Researcher: The target is a tautomerase cis-CaaD-like domain-containing protein from Hypocreales.

Target sequence: MPLWNIYHTEGTFASQEIRNKLAQDITKIYSRGENGLPAFYVVVQFIPLPAGHVFVGGEARDEKPFVRLVIQHMAVHSHEGVHMEDFPKQFSDYISATIKPYIADKGYDWEITVTDTQREFWRFNGIAPPPWRSEAERAWARDGRPSEWEGNKE

Starting minibinder: SQKLIHAIKKALLDVMLDLVNVFEEEDPEKAKDFEKAVEEFKELVEKNDPELLEEIDEAIEDVEKEESKFEPKDKFYLNQFKSLLKKYEEAKAQ

Computed backbone of the complex, before any changes:
């Protein structure tokens, strides 16, 4: 369940067109092709903060846009304790490349943190997800919604 | 151990499927070639075939020939694949 909470100074992402495009690009990180996650696993939230409500280093950020991305990621980089070497750097570079047209290219300041979440706690409308890339999960991706599935013991 | 080797093989297959998705968008003709390599890889994994390393090495060489066509963000999957192959070779050597 990727969750991207995009906290930003008021007006930074005012255009609905920009928010749509950025959210679609983020979703594509995970939901790419027939072998990707179901698209509805990915949630992107734009959280505008009013003037005087964003402080960096103790200073208010009212004139220059500031973006704080708080990402709850899934542990896809870990399979029974197997990690890609340099995964934090490689994934951070991927994130940075994805958001570059919307943030860095605009000259905005930004900061990111990523945390992992445990799949065992995931629920979609109260339903535990099927195993990764199982037939049932591919059906969820095709249907665009969660449903009961065979072998669910939860 | 055999548990570790099995886990690495599953992770390799997952990353290869991610690369198919990348190729479908960037170079559809290469995606077809790579899908064939994925199916051959699945069979080698299921049979525990010793030729698996050769097939992986060939797949890496094919992807590396196209590396300049990768968007920077898509190199993530190539790097993940290379890293997992290195871990597989190290695990087999023990």

Modeller: All structures and outcomes here are computed, not measured in experiments.

Researcher: On the binder's helix 1, E25 forms salt bridges with target K28 and R32. On helix 4, Q80 rests on target M84 and L84 grazes target V82. Is binding preserved with E25I, Q80N and L84F?

Modeller: No, it's predicted to fall. No reliable pose emerges, and no single swap can be blamed.

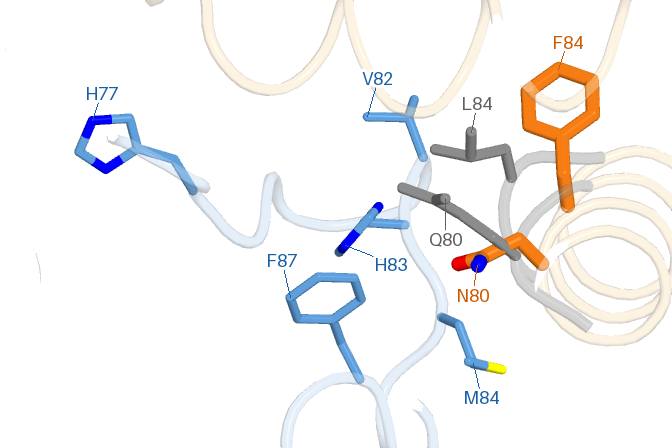
Q80N and L84F near target V82, M84 and F87, with old side chains gray, new ones orange and target residues blue. The close-ups each come from a single predicted structure, whose polar contacts are dashed; the text counts only contacts that most of the models share.

Researcher: How would binding shift with E25K alone, reversing the charge facing target K28 and R32?

Modeller: It's not expected to shift much. The lysine makes no lasting contact, so those salt bridges seem dispensable.

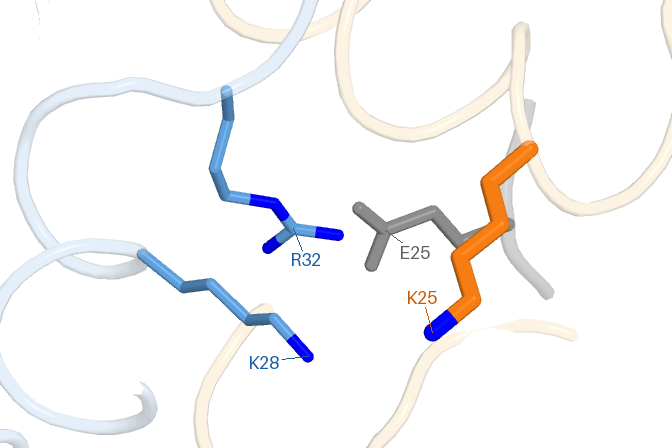
E25K beside target K28 and R32.

Researcher: Binder V22 brushes target R32, while Y77 hydrogen-bonds to target Y94 and the I29 backbone. Would V22L, E25H and Y77R compromise the hold?

Modeller: Yes, the predicted hold weakens, with no dependable pose. Arginine might sit poorly near target R32, but its effect isn't isolated.

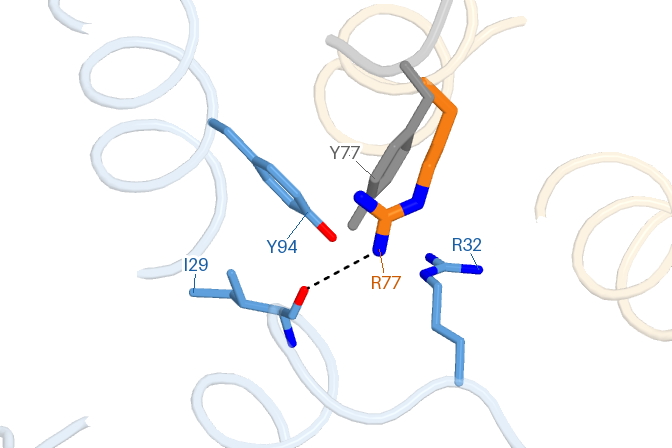
Y77R near target I29, R32 and Y94.

Researcher: Does E25Y, replacing that salt-bridging glutamate with a ring, hold on more tightly?

Modeller: Seemingly not; its modelled grip loosens and the pose is uncertain. Since lysine was tolerated, ring bulk may matter more than lost charge.

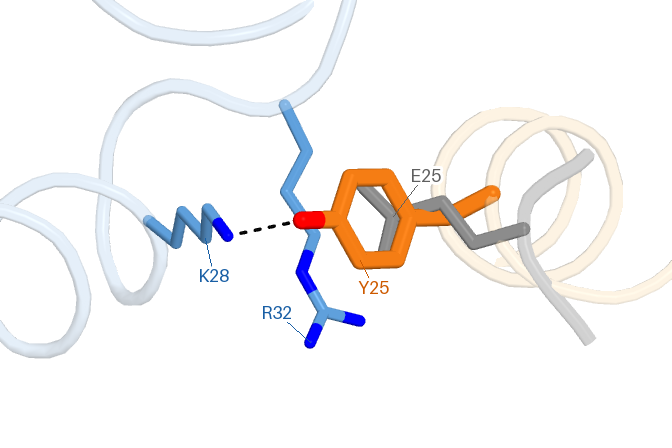
E25Y beside target K28 and R32.

Researcher: F76, on the binder's helix 4, lies against target M84, F87, Q90, F91 and Y94. Is binding better with F76V?

Modeller: No, it's predicted to be about the same. Valine reaches only Q90 and Y94, but binder Q80 and L84 settle against target F87 and M84, perhaps compensating.

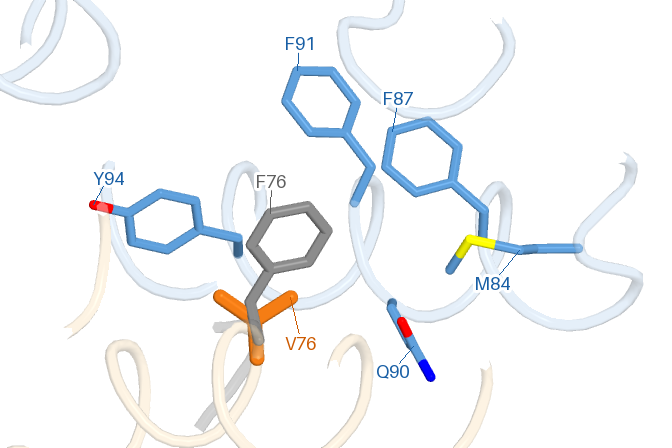
F76V facing target M84, F87, Q90, F91 and Y94.

Researcher: Binder L17 touches target N35 and R133, and K87 hydrogen-bonds to the target's H83 backbone. Is binding preserved with L17A, K87R and, in that aromatic patch, F76W?

Modeller: No, predicted binding drops, without a trustworthy pose. Tryptophan may be too large, or alanine too small.

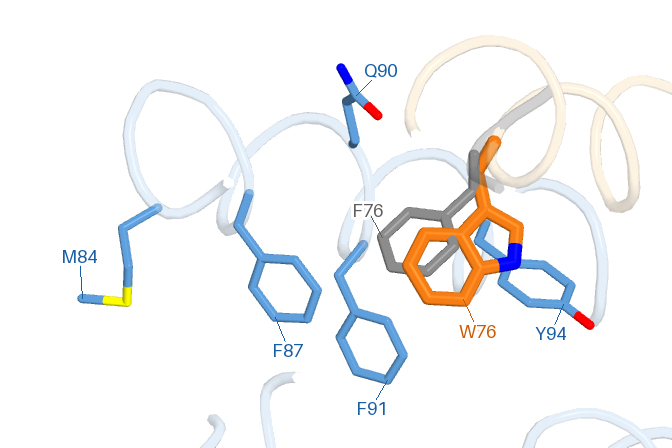
F76W facing target F87, F91 and Y94.

Researcher: Binder K73 leans on target Y94. How would binding shift with K73L?

Modeller: Hardly at all, by prediction. Leucine touches target Y94 and R32, but helix 1 loses contacts with the target's R32–N35 loop, possibly cancelling any gain.

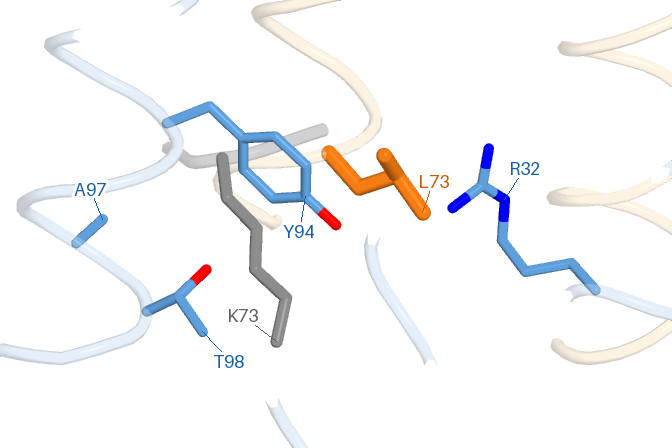
K73L near target R32 and Y94.

Researcher: Binder S83 touches target M84 and hydrogen-bonds to the E85 backbone. Would S83T compromise the hold?

Modeller: Unlikely; the predicted hold tightens, making this the incumbent. Threonine stays on M84 without that hydrogen bond, while binder Q80 gains target F87 and binder L84 gains target M84. The added methyl may suit this greasy surface, though those same gains didn't lift F76V.

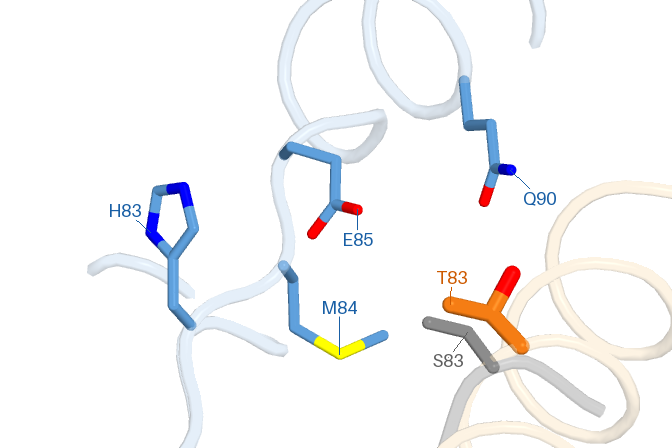
S83T beside target M84 and E85.

Researcher: Binder D14 pairs with target R133, N21 hydrogen-bonds to the target's R32 backbone, and K73 touches target Y94. Does the variant with D14N, N21D and K73S hold on more tightly?

Modeller: Seemingly yes, in the prediction, and it becomes the incumbent. D21 hydrogen-bonds to the target's N35 side chain and the backbone of E34, N35 and G36; carboxylates suit loops that offer backbone NH groups. N14 trades its salt bridge for hydrogen bonds to target E80 and the S78 backbone, and rests on W132. S73 keeps Y94. The credit can't be divided.

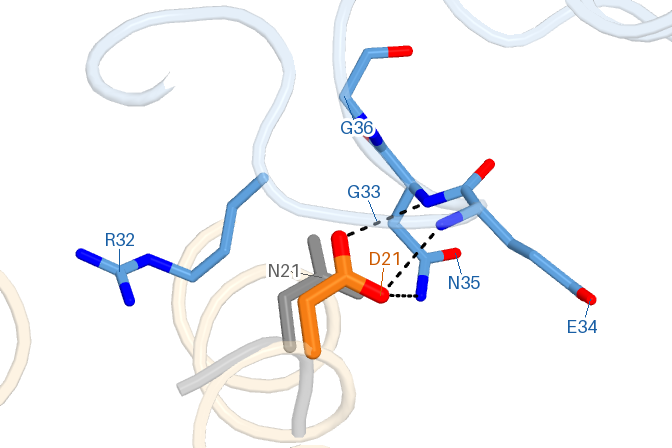
N21D at the target's R32–G36 loop.

Researcher: E71, in a binder loop, has no stable target contact. Is binding better with E71K?

Modeller: No, computed binding is about the same. Lysine lands near the like-charged target R32, apparently at little cost.

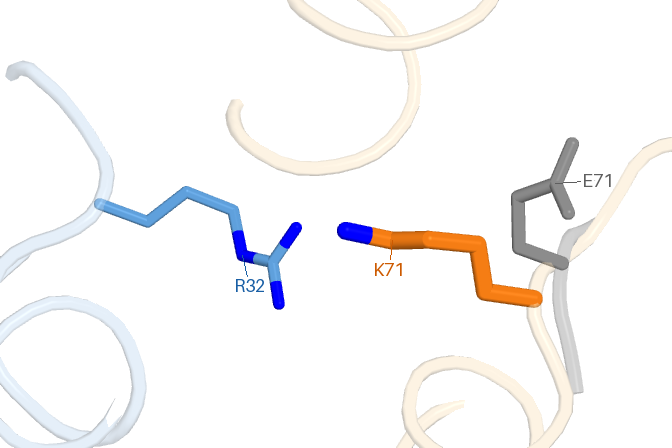
E71K near target R32.

Researcher: Binder A11 touches target H79, while N14 and D21 make those new hydrogen bonds. Is binding preserved with A11V, N14D and D21N?

Modeller: No, it's predicted to decline. Valine contacts target E80 and V82, D14 returns to its R133 salt bridge, and N21 touches only G33. Losing the loop hydrogen bonds is a plausible cause, although valine confounds the comparison.

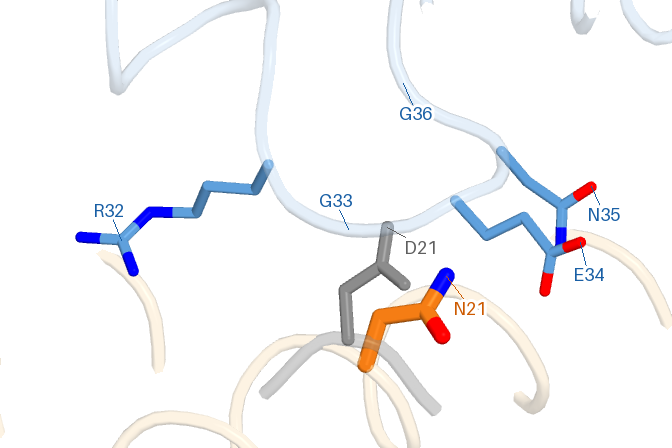
D21N at the target's R32–G36 loop.

Researcher: D57, on the binder's helix 3, makes no steady target contact. How would binding shift with D57K?

Modeller: It's predicted to strengthen greatly, and this becomes the incumbent. K57 makes no steady contact either. Binder P72 gains target Y94 and A97, while D74 loses its salt bridge to target R32 and Y77 loses its I29 hydrogen bond and Y94 packing. These contacts don't explain so large a gain.

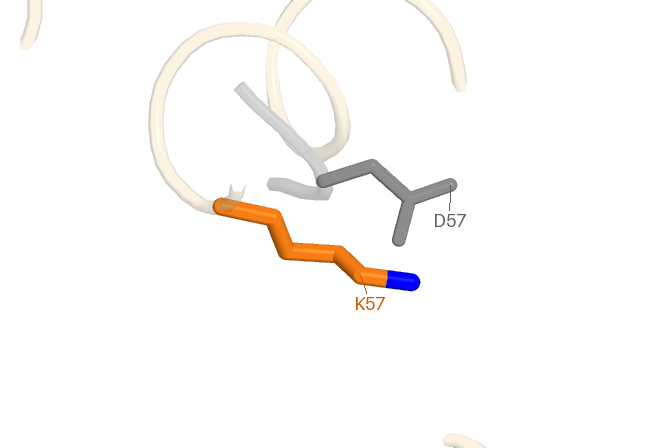
D57K, with the old binder laid onto the new pose and no target residue close enough to draw.

Researcher: F81, on the binder's helix 4, also lacks a steady target contact. Would F81L compromise the hold?

Modeller: Unlikely; the modelled hold stays similar. Leucine also stays off the target and may simply fill the same hydrophobic role.

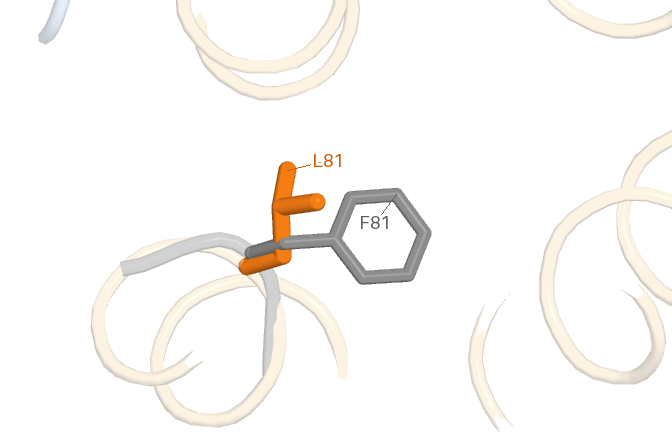
F81L, with no target residue close enough to draw.

Researcher: Binder D21 hydrogen-bonds along the target's E34–G36 backbone. Does D21E hold on more tightly?

Modeller: Seemingly not; its predicted grip loosens. Glutamate still bonds to N35 but misses E34 and G36, and binder N14 and L17 lose their hydrogen bonds to target S78 and N35. The charge is unchanged, so the extra length probably spoils the fit.

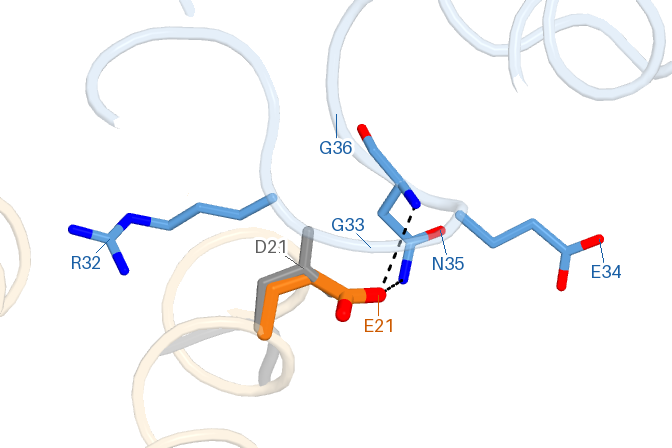
D21E at the target's R32–G36 loop.

Researcher: Binder E25 pairs with target K28 and R32, S73 touches target Y94, and K87 now pairs with target E85. Is binding better with E25M, S73D and K87R?

Modeller: No, it's predicted to be worse. D73 gains a salt bridge to R32, but M25 merely rests on R32, R87 loses the E85 pairing, and binder N14 releases target S78. Which change matters is unresolved.

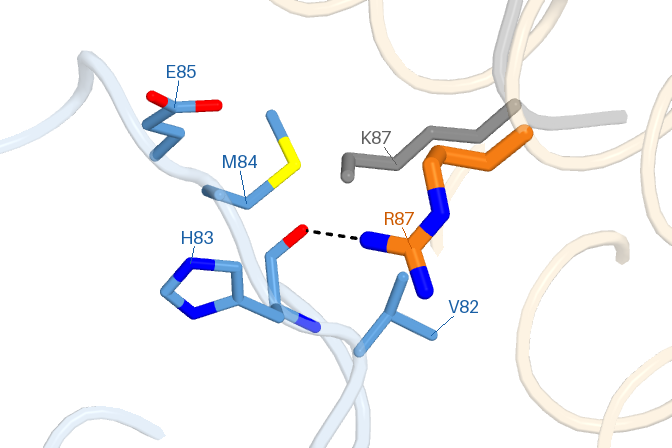
K87R near target V82, H83, M84 and E85.

Researcher: Binder F76 sits against target F87, Q90, F91 and Y94. Is binding preserved with F76R?

Modeller: No, it's predicted to fall sharply. Arginine touches only Q90 and Y94, and binder P72 loses its packing. Valine had equally limited reach on an earlier incumbent without harm, so a long, charged side chain in this hydrophobic patch is the likelier problem.

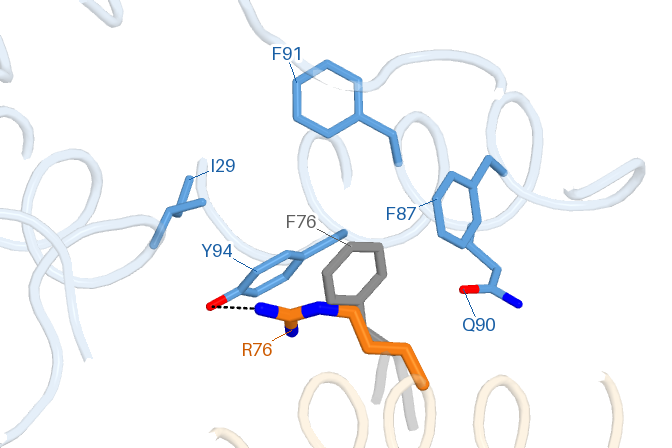
F76R facing target F87, Q90, F91 and Y94.

Researcher: Binder N14 hydrogen-bonds to target S78, E80 and R133, P72 touches target Y94 and A97, and N79 touches target Q90. How would binding shift with N14R, P72F and N79G?

Modeller: It's expected to weaken greatly. R14 keeps W132 and a main-chain bond to R133 but loses the other hydrogen bonds. F72 retains only A97, and G79 scarcely reaches Q90. Glycine may also destabilize helix 4, so any of these could contribute.

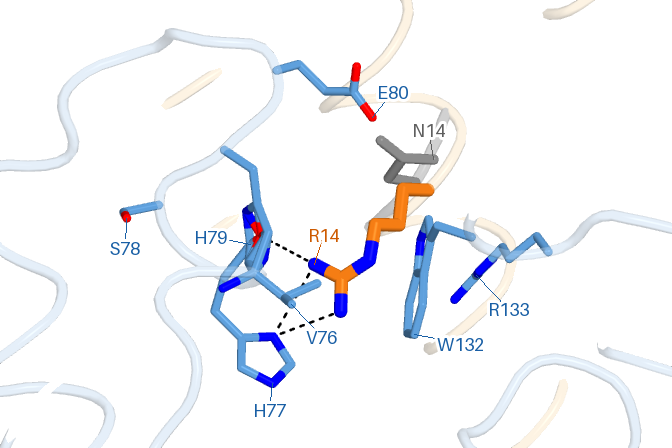
N14R near target S78, E80, W132 and R133.

Researcher: Which design comes out best?

Modeller: The one carrying D14N, N21D, D57K, K73S and S83T. It has a confidently modelled interface and is predicted to bind far better than the start.

Final sequence: SQKLIHAIKKALLNVMLDLVDVFEEEDPEKAKDFEKAVEEFKELVEKNDPELLEEIKEAIEDVEKEESKFEPSDKFYLNQFKTLLKKYEEAKAQ

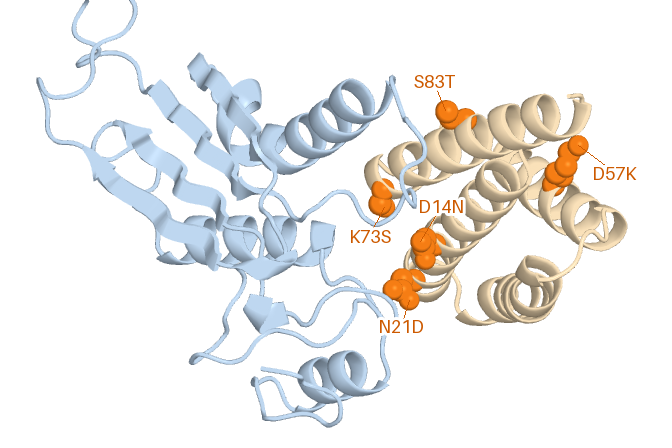
The final complex, with the target pale blue, the binder pale orange and side chains changed from the start as orange spheres.

Researcher: What does this target want from a binder?

Modeller: The predictions favor two contacting helices. On helix 1, they favor a short carboxylate at 21 for the target's E34–G36 loop and, less certainly, asparagine at 14 among target S78, E80 and R133. On helix 4, they favor a hydrophobic residue at 76 against the target's aromatic patch, and threonine at 83 beside target M84. Lysine at 57 helps for reasons the contacts don't reveal. They disfavor arginine at 76, glutamate at 21 and tyrosine at 25.